Minibinder designs against a MazF family toxin

The target is the MazF family toxin component of a toxin-antitoxin system from Lentilactobacillus parafarraginis.

Target sequence: MTIDPFDVAWMYVGFVQGQGGKKRPILILKSQDNQLFFYAITSKFIQKSATIQKQSAPIMKWREVGGLTKPSVIDVGQIFSVDISATDTIEVTGHLTREDVINLKQTVERFEAFRS

Starting minibinder sequence: MSDLYVKIKAKSEEDMDEVFDVAEEIIAEVIENAPNKKSSLGEIRFNIGNSVEFKFKKLDAKRAEEVKAIIKKVAAKYGKEVEIEEEQ

Structure prediction before any mutation:
């Protein structure tokens, strides 16, 4: 499986009886030594706290990305990691558009300036 | 100064999606509660089907107690088992 920065993927997070598995969308940042680093993607922006909303970058061209069926945002507040060495838990479904990469980088820069 | 290592354990694989959300809520509340709205957060590790682990770095004694209280409050709110390890 080939995984590139700014790929959009769906990550298995746990078994749901009757459905096989629960998956969440994630934005790939890098892959190193069987570890995958990512930001969380969510379509539930309105339900998130004000703190999470402030650290979210909208995916403006979500229809063009691949694998997203709803307006979605990227939470740039935390970088998560997961070990992918022994599992088929990650399914790459798309890639951010150039426009959304630019917006993401601007959001990250704004958020990092606030944190420093 | 101390580091706090936090592990939020799933009750089952089915529970793991909620564990993800609980970790997000803890981190958001810690940031919102912080005097300067900054996070001392280190790495966040997602152990599929099992747990989420993360670390708050370089907390003074008072701040460490505040963060532990937030973790316990949120974990109890959602009925999650949490392990907290403080390292000097």

All structures and binding changes described here are computed predictions, not laboratory measurements.

With the replacement F46L, predicted binding to the target rises. This binder loop residue gives up its contact with target V13 but still rests against target M11 and keeps its backbone hydrogen bond to target S81. Binder M16 also gains a contact with target G14. A smaller, more flexible hydrophobic side chain may fit this spot more easily than a ring. The design becomes the parent sequence, the best so far and the one on which further replacements are made.

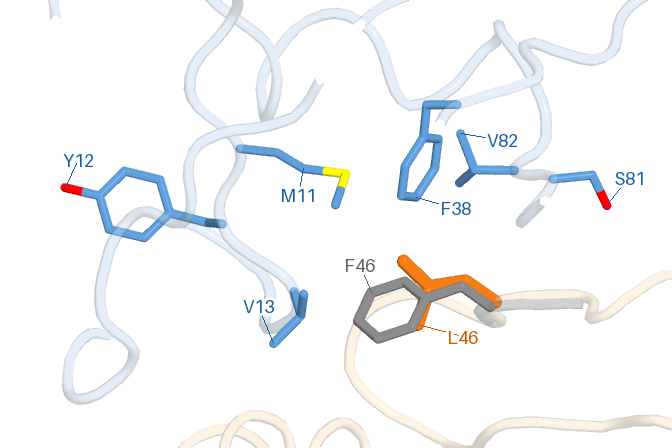
F46L near target M11, V13 and S81, with the old side chain gray, the new one orange and target residues blue. In every panel, a dashed line is a polar contact in that particular model; the description keeps to bonds found in a majority of the models.

When K37R goes into the binder, predicted affinity holds. The loop lysine only grazes target F114 and R115, while arginine settles against F114. The charge is unchanged, and the extra contact seems to add little. The parent sequence stays as it is.

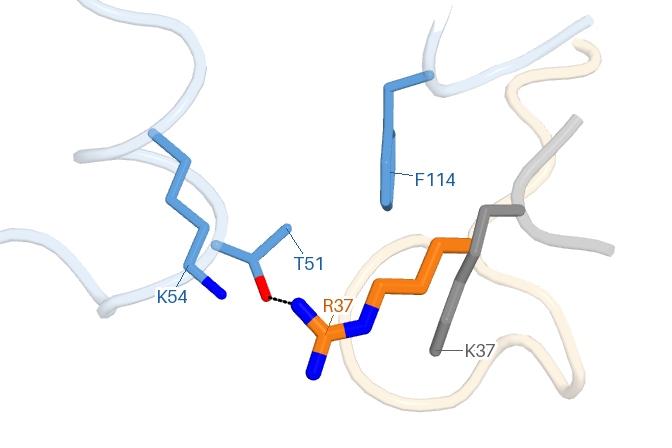
K37R with target T51, K54 and F114.

The binder with E43N should bind less avidly than the parent sequence. In the binder loop, glutamate lies against target S81 and hydrogen-bonds to it, whereas the shorter asparagine touches target I79 instead. That may be a poor trade for a side chain that remains polar, and E43 is kept.

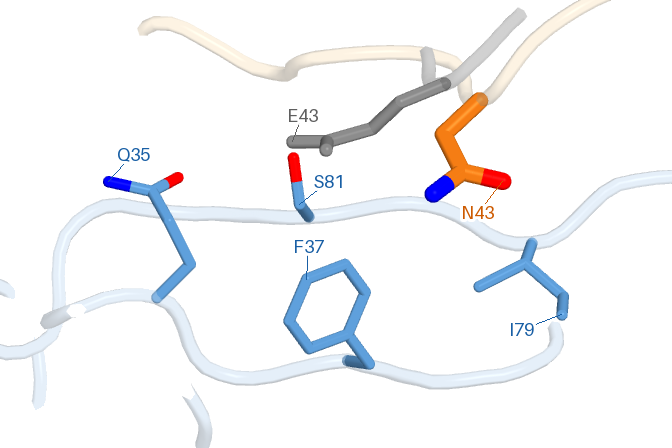
E43N with target F37, I79 and S81.

E13Y/A28I/L46Q is predicted to make the binder stick far less tightly, and it is discarded. In the parent sequence, E13 and A28 of the first helix touch target F15 and I52 respectively, and L46 touches target M11. The variant has no reliable bound structure, so its contacts cannot be read. Added bulk on the helix or a polar group beside M11 could be responsible, but the effects cannot be separated.

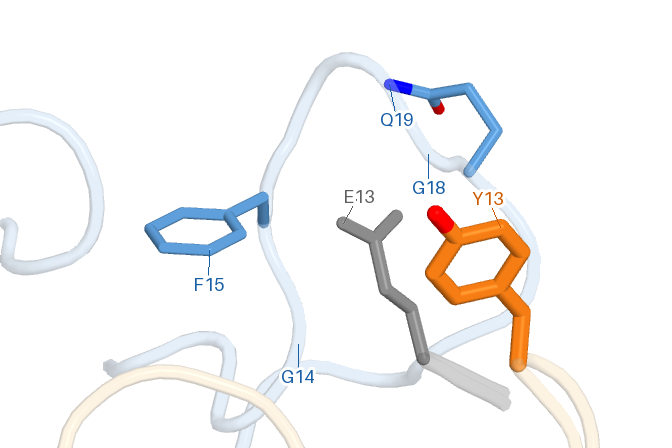
E13Y laid onto the earlier design's pose, near target G14 and F15.

Under M16I, modelled binding is impaired, so methionine stays. Both side chains reach target V13 and G14 from the first helix, and the contacts do not explain the loss. Isoleucine branches close to the backbone and may adapt less well to this target loop.

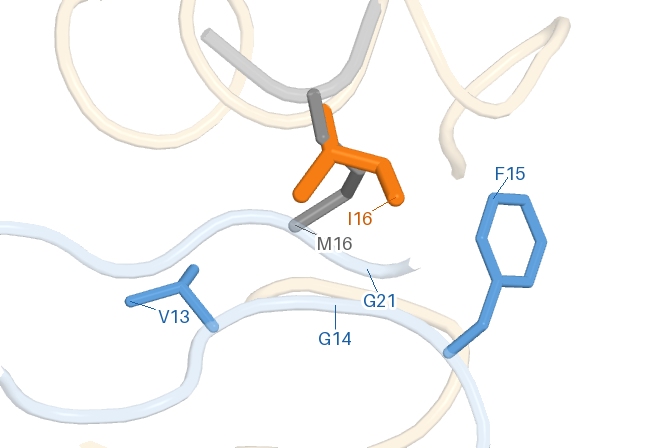
M16I near target V13 and G14, with the old binder laid onto the new pose.

Predicted binding drops with E13D. The shorter acid keeps the helix's contact with target F15 and adds one with target G14, while binder L46 picks up target F38. More contacts evidently need not mean a better design. Aspartate's weaker tendency to form helices is one possible cause, and E13 is retained.

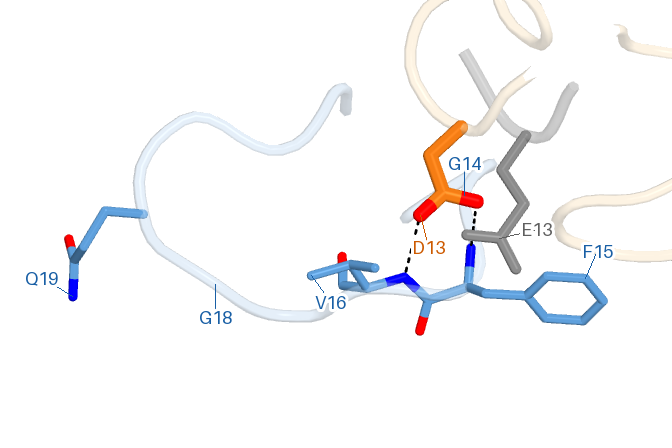
E13D with target G14, F15 and V16.

With L46E in the binder, predicted affinity falls steeply, and no trustworthy complex emerges. Leucine offers target M11 a nonpolar partner, whereas glutamate would bring a charge into hydrophobic surroundings. The cost of stripping water from that charge probably accounts for the result. L46 stays.

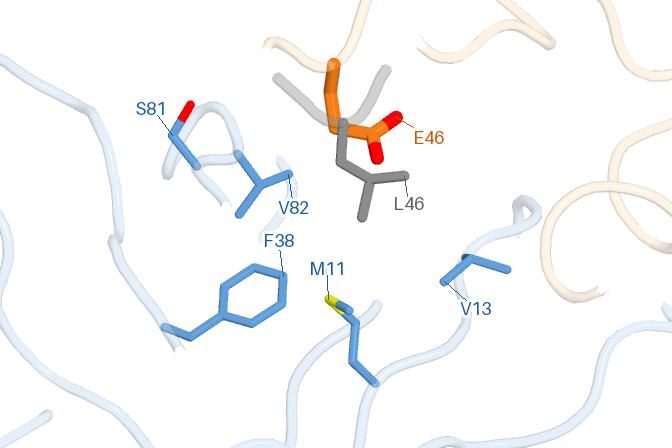
L46E laid onto the earlier design's pose, near target M11, V13 and F38.

The F20M design is expected to bind less avidly than the parent sequence. From the first helix, the phenylalanine ring spans target V13, R24, F38, A40 and F80. Methionine keeps only V13 and R24, and binder M16 loses target G14. Although L46 now reaches target F38, the thinner side chain appears to underfill the pocket, and it is not adopted.

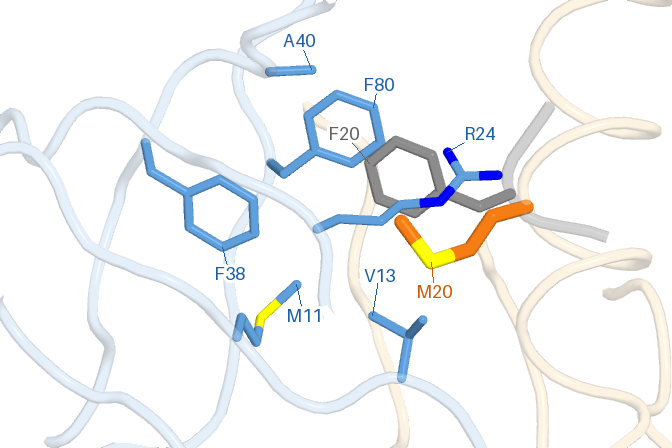
F20M with target V13, R24, F38, A40 and F80.

Put simply, I27L/E43N/L46T makes the modelled binder stick much less tightly. The binder shifts on the target: helix residue L27 adds target F80 to its Q78 contact, N43 hydrogen-bonds to target S81, and T46 touches target M11 and V13 but loses the backbone bond to S81. E43N is already unfavorable alone, and the lost backbone bond may compound it, though each replacement's share is unknown. None is carried forward.

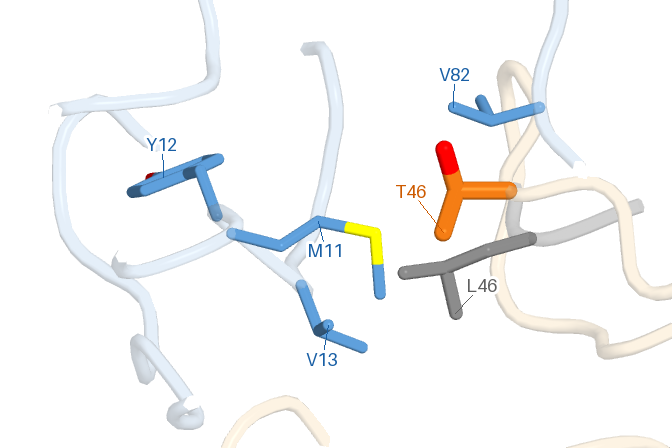
L46T near target M11 and V13, with the old binder laid onto the new pose.

Computed binding under F20D is severely impaired, with no dependable placement of the binder. A short, charged side chain replaces the ring that lies against target V13, F38, A40 and F80. Any attraction to nearby target R24 apparently cannot make up for emptying this largely hydrophobic pocket. F20 stays.

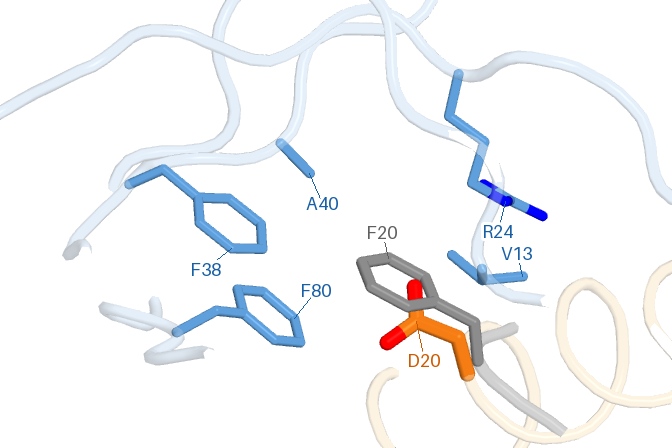
F20D laid onto the earlier design's pose, near target R24, F38, A40 and F80.

Given I27V/E32Y/K37R, predicted binding rises. On the first helix, the smaller V27 still touches target Q78, and Y32 rests on target T51 without glutamate's hydrogen bond to it or salt bridge to target K54. Loop residue R37 only brushes target R115. Binder I31 and E43 gain contacts with target F111 and I79 respectively, suggesting slightly different seating. K37R alone makes no clear difference, but the gain cannot be assigned to any one replacement. All three enter the parent sequence.

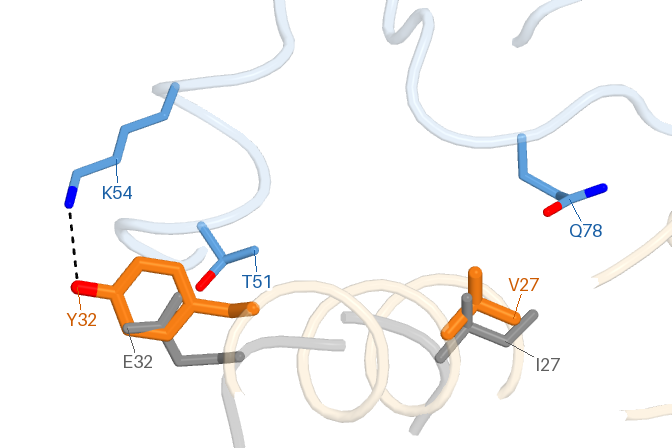
E32Y and I27V with target T51, K54 and Q78.

When D17S is introduced, predicted affinity falls sharply. This helix aspartate forms a salt bridge with target R24, while serine offers only a hydrogen bond. Binder F20 also loses target V13, and E43 loses target I79 and S81. New contacts elsewhere do not compensate, which suggests that the charge pair helps anchor the helix. D17 is kept.

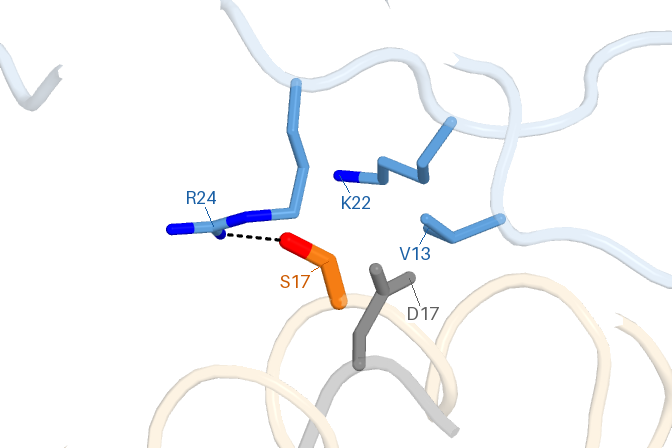
D17S with target V13, K22 and R24.

The binder with E25D/Y32E/I44V should bind about as avidly as the parent sequence. On the helix, position 25 goes from grazing target I52 to having no stable contact, and E32 hydrogen-bonds to target S49 and T51. In the loop, V44 keeps target Q78, F80 and the backbone bond to S81, but loses the one to I79. Binder E24 trades its salt bridge with target K48 for one with R24. Gains and losses may cancel, and the parent sequence is unchanged.

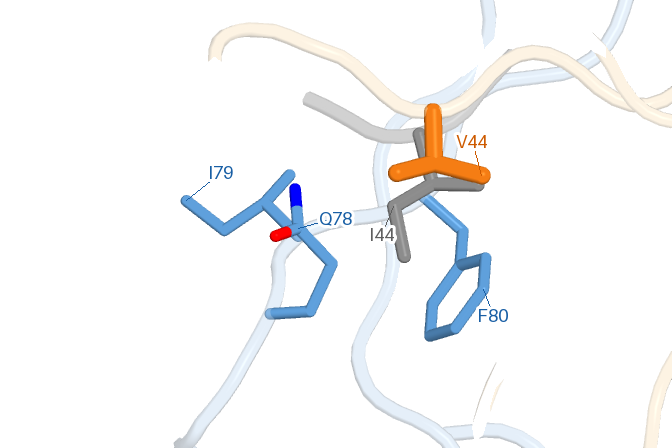
I44V with target Q78, I79 and F80.

I31E leaves the binder sticking much as before in the prediction. This helix position exchanges a hydrophobic contact with target F111 for a salt bridge with target R115, so either chemistry seems to find a partner here. With no clear gain, I31 stays.

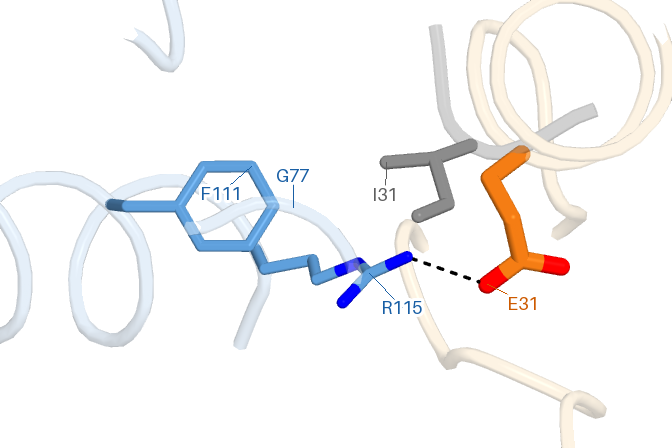
I31E with target F111 and R115.

Predicted binding under E24K is impaired. The helix glutamate pairs with target K48 and touches target I52, despite lying near the like-charged target D75. Lysine reaches target F80 but forfeits the salt bridge and sits close to target R24. The positive charges in this area seem to matter more than D75, and E24 is retained.

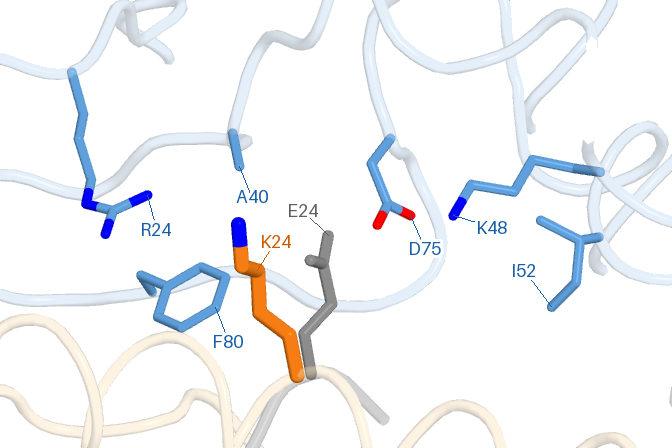
E24K with target R24, K48, D75 and F80.

With E43P, computed binding rises. Proline keeps the loop's contacts with target F37 and I79 and gives up S81. Since both proline and the unfavorable asparagine lose S81, that contact alone cannot explain their outcomes. Proline's nonpolar ring may suit F37 and I79 better, or it may hold the loop in a shape that pairs with the target's backbone. P43 joins the parent sequence.

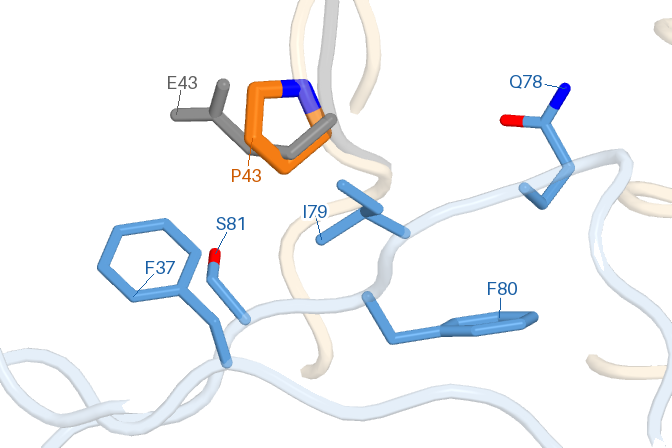
E43P with target F37, I79 and S81.

When R45K goes into the binder, predicted affinity rises. The loop arginine scarcely meets target Q35 and S81, whereas lysine forms a salt bridge with target D83. That pairing plausibly supplies the gain, although other contacts move too: binder E24 and E25 gain some, while F20 and L46 lose some. K45 is carried forward.

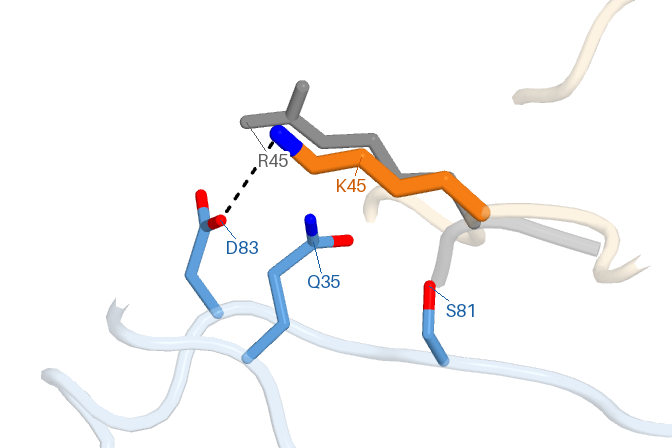
R45K with target Q35, S81 and D83.

The E14S design should bind less avidly than the parent sequence. Glutamate, early in the first helix, lies against target K22, while serine makes only a glancing contact with target F15. Farther along the helix, E25, V27 and A28 each lose a contact, though F20 regains target V13 and F80. A long acidic side chain probably suits the neighboring lysine better, and E14 stays.

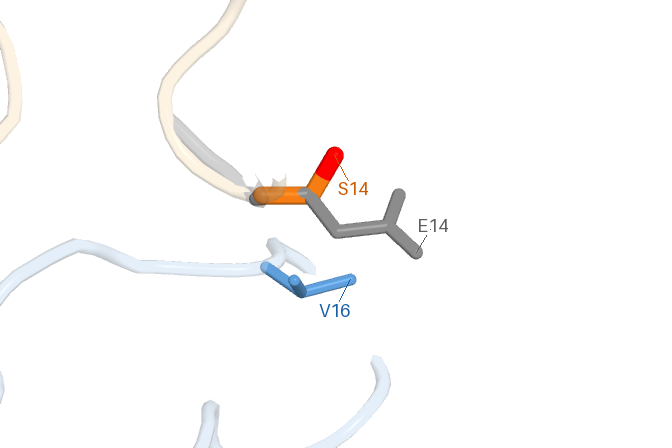
E14S near target V16, with the old binder laid onto the new pose.

The best design overall carries I27V/E32Y/K37R/E43P/R45K/F46L. It is predicted to bind far better than the starting sequence, and its interface is modelled with confidence.

Final sequence: MSDLYVKIKAKSEEDMDEVFDVAEEIVAEVIYNAPNRKSSLGPIKLNIGNSVEFKFKKLDAKRAEEVKAIIKKVAAKYGKEVEIEEEQ

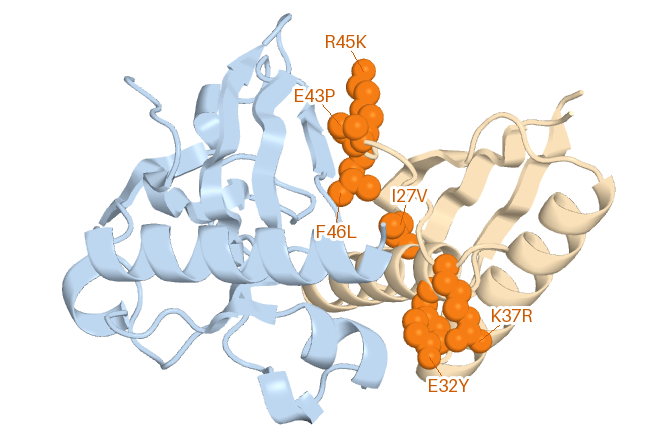
The whole final complex, with the target pale blue, the binder pale orange and side chains that differ from the start as orange spheres.

The predictions favor a binder helix with a hydrophobic center and acidic flanks. Binder position 20 does best with phenylalanine against target F38 and A40, and position 16 with methionine against target V13 and G14. D17, D21 and E24 complement target R24, K44 and K48, although D21 is untested by replacement. Glutamate is preferred to the shorter side chains tried at 13 and 14. Positions 31 and 37 appear more tolerant, while V27 and Y32 are supported only in combination.

In the binder loop, the predictions favor backbone pairing with target I79 and S81, proline at 43, lysine at 45 facing target D83, and leucine at 46. They argue against acids at 20 or 46, asparagine at 43, isoleucine at 16, and removing the charge at 17 or reversing it at 24.